User: The target is an adhesin domain-containing protein from Paenibacillus, possibly just one domain of it.

Target sequence: MPALNQLQEDRNPLKVYGSRLCRGNMDAALVHVFGHLHVKGNLTTARLKLLGECSIGRSCAAQEITSFGSLRVQSLQAKKVVSNGYLSVTRDAAADEFQADGCVRANSLSCGKSIHIKLGSPCKVRHMMAEREITVSPSSKLINGLMSPFRRLRCETIEARAITLYKTQADIVSGVNITVGPGCVIQEIRYSGTLIVHPKSRVGKTILIHESGGLIK

Starting minibinder, 68 residues: NKLKLLEEIRKLINAELVILMDKMIEKVKKEIKDEEEAEEEIEKIEKSFSKAFGKVTQIYLEIKEKLQ

Here is the predicted structure of the unmutated complex.
């Protein structure tokens, strides 16, 4: 279990062992889901620890989310997200730090600091943005050796200062320093610092952008 | 060691489940022409697999506890 914070001092965690339905909103300082939780409205908590299945009809707002199970939600806002299972955000996810070693699906994922995805399952994030760093890297030797055709991250746009990609299909990748690892198919890269492209990846168009914002043909 | 192998097996099972779920979703999109009916079937598939991902995690944790 992750270390407990000051909020545990205020009250006991809400623990869900069986199946629980909340027809409205749920507000609890700590939520531990070992079974199945369905919240039709919004979930607000300081910490969500998910070891089973949780479906949220609207939004989830938290400080910290740690999931080894399945989380489905329309919108998600947190400071830190660690997802080692299945995460589906129908609309938008926002955080400061996002780490995943599992499946991630979202319309947008926007982080104030960083996004790290260990790619071992099919993932789809239409718009992926971090202020500092986005890293997509291999998950494990066993997974990498067994299931190559469907193990891609599909994005429309990817934006961060530092970007490192692996087996990623994207339309537009924008950043300062960009490293394109093996297995990527990218239509357009816009960069202002360095660009390194692995021989086993394809990049259609590259545009070097100066600090003054001008395009270089 | 045994714990690292157990974690790798969990990840492999989850990845296979995602691939299967995606194949089922693609088959629905191809065979059901009514967009509303197709979306209803896709939601059923996603809900079923969400439960499956949860069960894989629960089994993983039960085995991990016995190994410790």

What is the site like?

Expert: Two binder helices lie against target strands bearing aromatic residues (Phe34, Phe68, Tyr86) and charged ones (Arg72, Asp101, Arg105). A helical stretch of the target adds Leu146, Met147 and Phe150. All structures and binding outcomes here are computed predictions, with nothing measured experimentally. Each mutant is built on and compared with the template, the best design so far.

User: What does E16M do in helix 1, where Glu16 has no steady target contact?

Expert: Computed binding goes up sharply, and this mutant becomes the template. Met16 rests against the target's Met147, which the binder's Leu12 now also reaches. A flexible nonpolar chain probably suits this greasy patch better than a carboxylate.

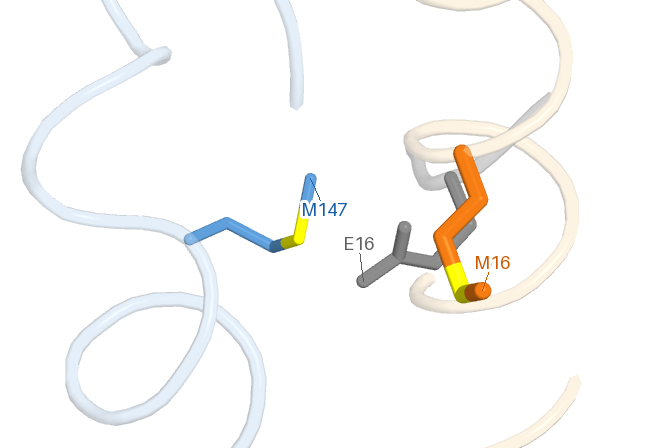
E16M, with the old side chain gray, the new one orange and target Met147 blue. Here and below, any dashes link polar atoms that lie close in one sampled model; some don't hold up in repeat predictions, and the text doesn't count them.

User: And L12R+N14D? Leu12 touches the target's Leu142, Leu146 and Met147, while Asn14 grazes its Gly85.

Expert: Computed binding goes far down, and the binder cannot be placed reliably. A charge in the hydrophobic patch is a plausible cause, though either substitution could be responsible.

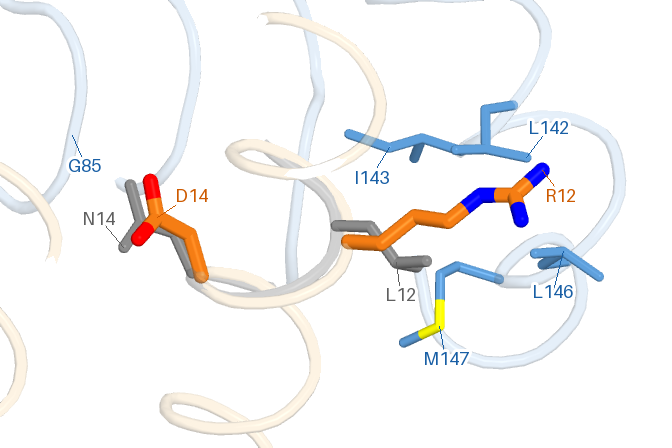
L12R+N14D laid onto the template's pose, with target Gly85, Leu142, Leu146 and Met147.

User: What about L12I+M21S, changing that same leucine and Met21, which lies against target Tyr86?

Expert: Down goes computed binding, by a wide margin, leaving no dependable pose. Isoleucine's branching may fit poorly, or serine may be too short to cover the aromatic ring.

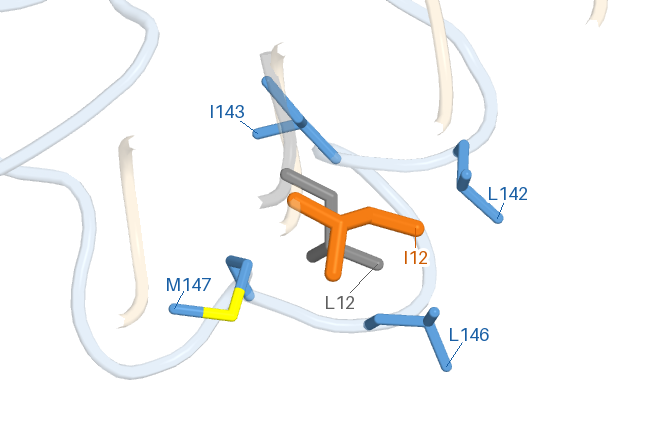
L12I on the template's pose, with target Leu142, Ile143, Leu146 and Met147.

User: In helix 2, Gln58 skims the target's Phe34, Gly35 and His36. How does Q58L fare?

Expert: Computed binding goes up, so Q58L joins the template. Leu58 settles against target Phe34, Gly35 and Gly52, and the binder's Leu61 gains contact with target Phe68. The glycines probably leave a flat surface beside the phenylalanine that leucine covers well.

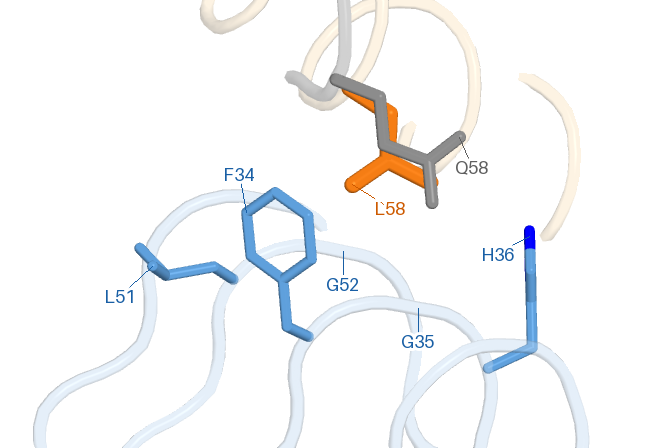
Q58L with target Phe34, Gly35, His36 and Gly52.

User: Lys11 forms a salt bridge with target Asp101 and touches target Ile143. What follows from K11M?

Expert: Computed binding holds about steady, and the template stays. Met11 keeps the Ile143 contact without the salt bridge, suggesting that this charge pair contributes little overall.

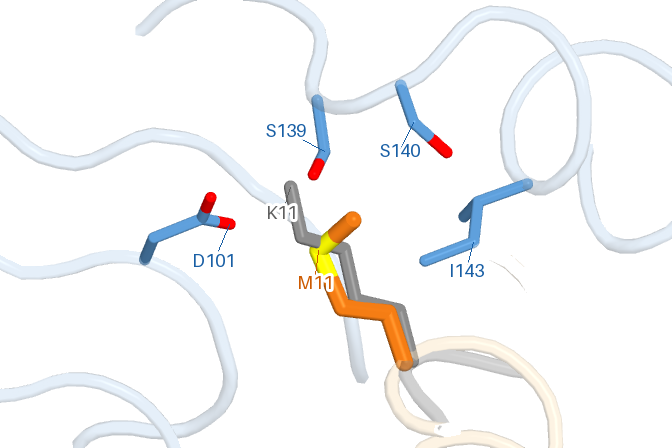
K11M with target Asp101 and Ile143.

User: How about K47S+F53M? Lys47 brushes the target's His38 and Arg72, and Phe53 sits against its Ser70 and Tyr86.

Expert: The pair sends computed binding up, and both substitutions are carried forward. Ser47 only grazes Arg72, while Met53 keeps Tyr86, which the binder's Val18 now meets too. Methionine may fit the ring more easily, or losing lysine may ease repulsion from Arg72, but their effects cannot be separated.

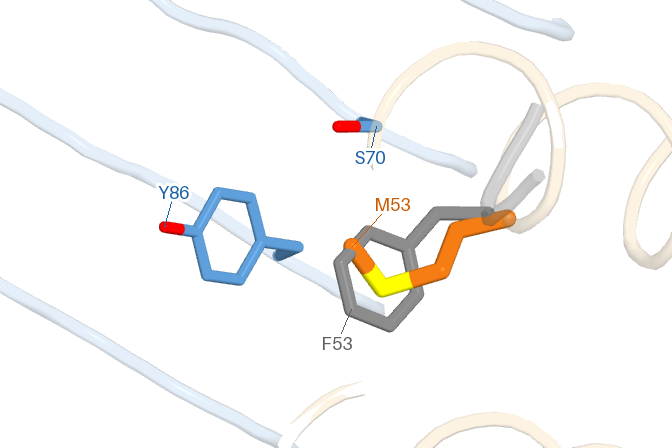
F53M with target Ser70 and Tyr86.

User: What of I19Y+K51Y? Ile19 contacts target Pro122, Met147 and Phe150, and Lys51 leans on target Glu53.

Expert: Computed binding is essentially unchanged, so neither is kept. Tyr19 retains only Phe150, Tyr51 meets target His36, and the binder's Met16 loses Met147. The new aromatic contact might offset the losses, or each change may matter little.

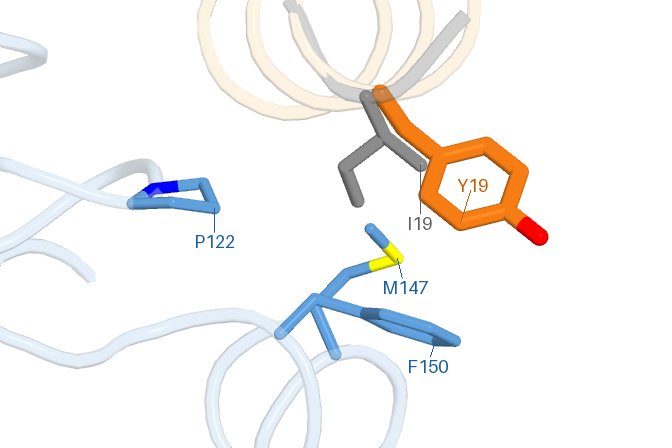
I19Y with target Pro122, Met147 and Phe150.

User: And L12V+D22E? Leu12 now lies against target Leu146 and Met147, and Asp22 makes a salt bridge with target Arg105.

Expert: Computed binding goes steeply down, with no trustworthy placement. Both substitutions preserve chemistry but alter length, so valine may fall short of the patch or glutamate may misalign the bridge.

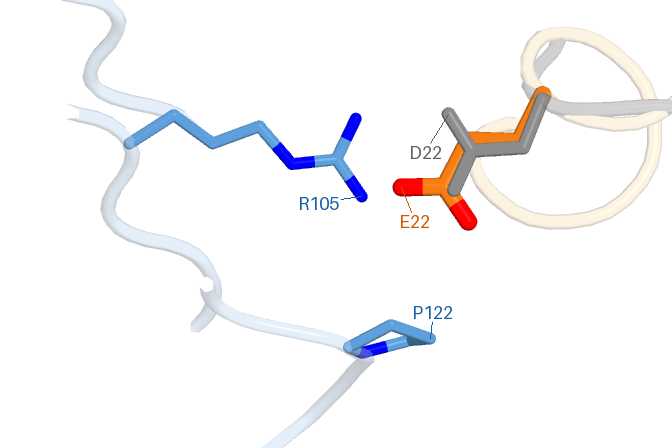
D22E on the template's pose, with target Arg105 and Pro122.

User: Arg10 rests on the target's Phe68. What happens with R10D?

Expert: This alone takes computed binding far down, and the pose becomes uncertain. Arginine can lay its long chain and flat tip across an aromatic ring, which a short, negative aspartate probably cannot mimic.

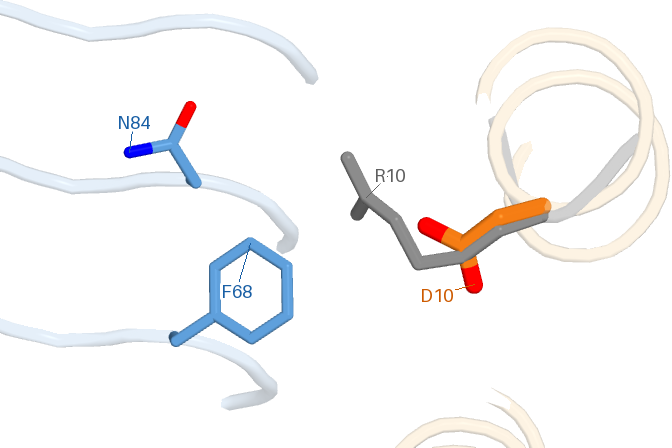
R10D on the template's pose, with target Phe68 and Asn84.

User: What about A15Q, where Ala15 sits against target Ser121?

Expert: Computed binding goes down a long way. Gln15 only skims target Gly120 and Ser121. The binder's Leu12 and Met16 both lose target Met147, and its Leu58 loses target Phe34. The larger side chain seems to wedge the surfaces apart.

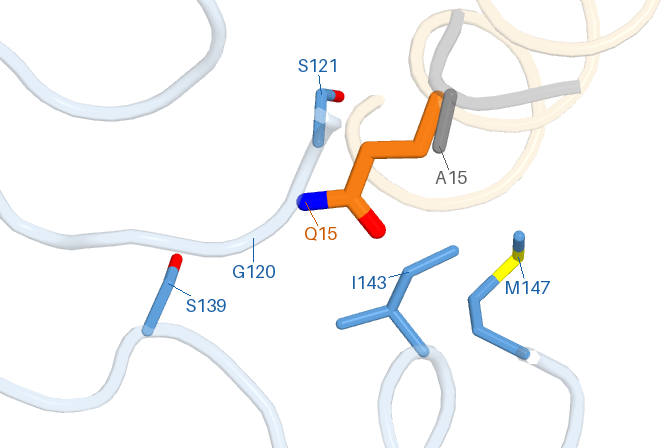
A15Q with target Gly120, Ser121 and Met147.

User: How does K51Y do by itself, replacing the lysine beside target Glu53?

Expert: Computed binding stays about level, and the template keeps lysine. Tyr51 trades Glu53 for target His36, apparently an even exchange. This suggests that I19Y is also roughly neutral in the earlier pair.

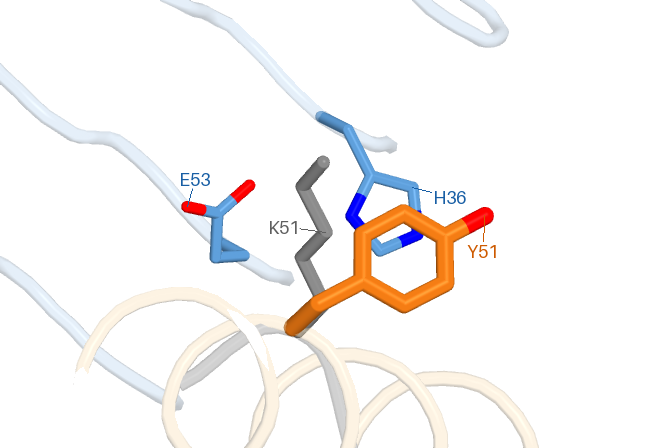
K51Y with target His36 and Glu53.

User: And E43Q+S50K? Glu43 forms a salt bridge with target Arg72, while Ser50 touches that arginine and hydrogen-bonds to target Ser70.

Expert: Computed binding goes down heavily, and no reliable pose emerges. Removing a negative charge and adding a positive one near Arg72 may cause repulsion, and lysine may crowd the serine's space. Neither substitution can be singled out.

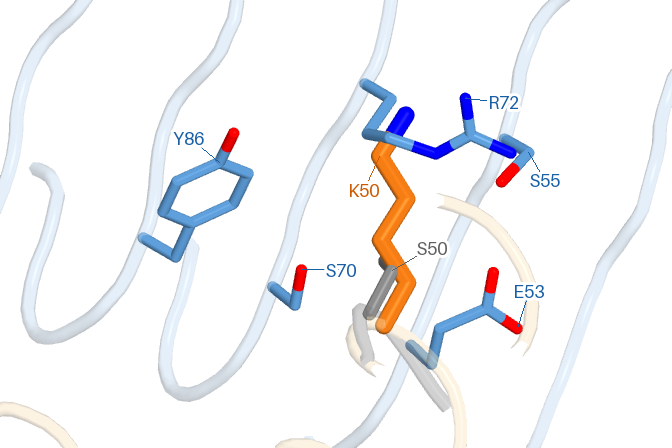
S50K on the template's pose, with target Glu53, Ser70, Arg72 and Tyr86.

User: Ser47 has only a glancing contact with target Arg72. What does S47Y do?

Expert: It drives computed binding far down, leaving the binder's position unresolved. That faint contact does not explain the result. Since flexible lysine is also accommodated here, a rigid, bulky ring may be what fails to fit.

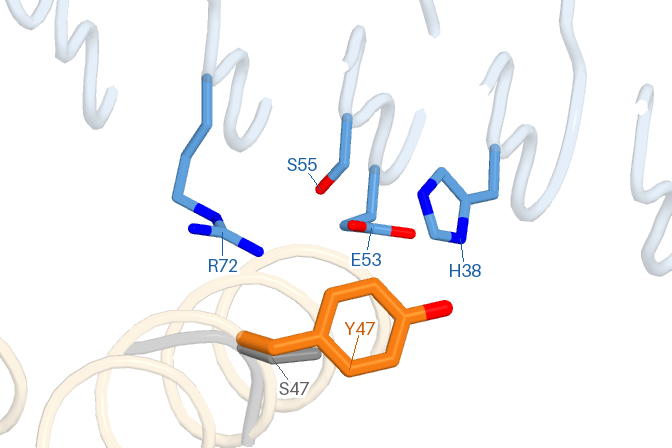
S47Y on the template's pose, with target His38, Glu53, Ser55 and Arg72.

User: What about K51H+K55T, with Lys51 against target Glu53 and Lys55 just reaching target His36?

Expert: There is little change in computed binding, and the template stands. His51 touches and hydrogen-bonds to His36, while Thr55 remains at the fringe. As with tyrosine at 51, switching partners appears to bring no net gain.

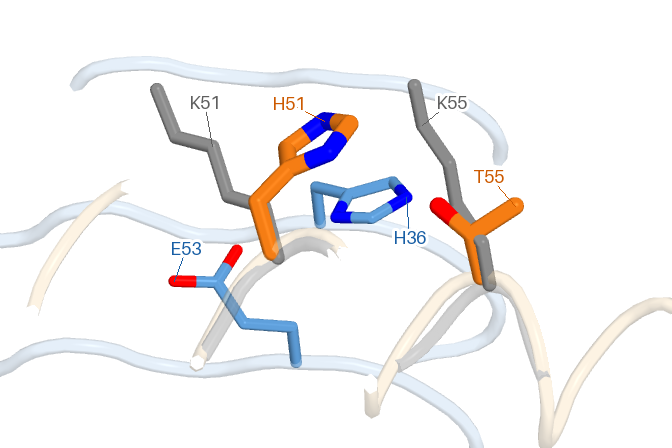
K51H+K55T with target His36 and Glu53.

User: How does M21R turn out, at the methionine lying on target Tyr86?

Expert: Computed binding goes sharply down, without a credible pose. Arginine may be repelled by the target's nearby Arg105. A need for nonpolar cover over Tyr86 would fit both this mutant and the one containing M21S.

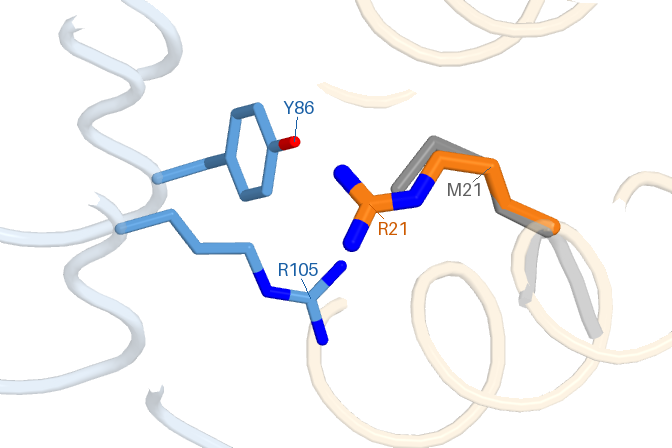
M21R on the template's pose, with target Tyr86 and Arg105.

User: And K11H, at the lysine bridging to target Asp101?

Expert: Computed binding hardly moves, so the substitution is not kept. His11 hydrogen-bonds to target Asn84 and touches Asp101 and Lys141. The binder's Glu8 also meets Lys141 but loses its hydrogen bond to target Ser140. Together with K11M, this points to a tolerant position.

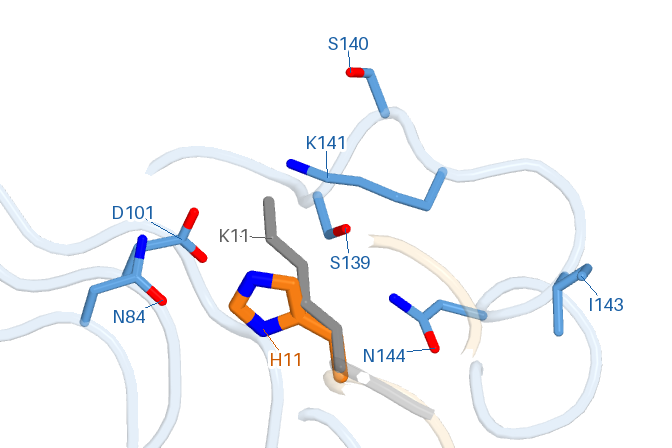
K11H with target Asn84, Asp101, Ser140 and Lys141.

User: Which design is best overall?

Expert: The template carrying E16M+K47S+F53M+Q58L is best, with computed binding far above the start and a confidently predicted interface.

Its sequence: NKLKLLEEIRKLINAMLVILMDKMIEKVKKEIKDEEEAEEEIEKIESSFSKAMGKVTLIYLEIKEKLQ

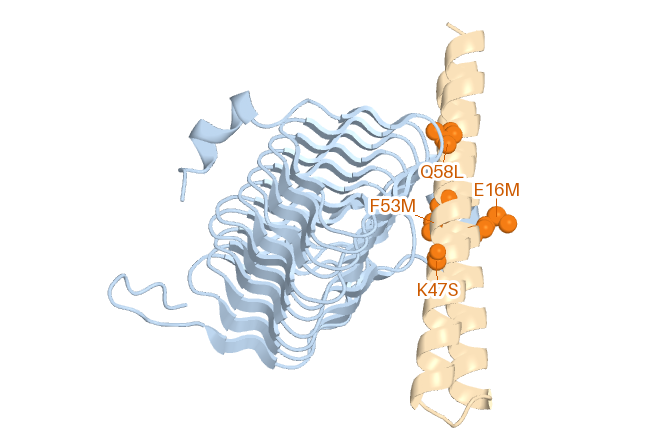
The whole final complex, with the target pale blue, the binder pale orange and the side chains of E16M+K47S+F53M+Q58L as orange spheres.

User: What does this target want from a binder?

Expert: The predictions favor nonpolar side chains over three target patches. The binder's Leu12, Met16 and Ile19 cover the helical patch around Met147. Its Val18, Met21 and Met53 surround target Tyr86. Its Thr57, Leu58 and Leu61 cover the strand surface around target Phe34, Leu51 and Phe68. Methionine at 16 and leucine at 58 are the gains traceable to single substitutions.

Elsewhere on the binder, the predictions favor a tiny alanine at 15, arginine at 10 and methionine at 21. Leu12 is worth keeping, as are Asp22 and Glu43 opposite the target's arginines and Ser50 beside its Ser70, although the evidence for these comes only from paired substitutions. Binder positions 11 and 51 accept varied side chains, and 19 and 55 appear to allow some change.

The predictions argue against bulk at 15, a large ring at 47, a short acid at 10 and a positive charge at 21. They also urge caution with conservative swaps at the interface, since side-chain length and shape seem to matter alongside chemistry.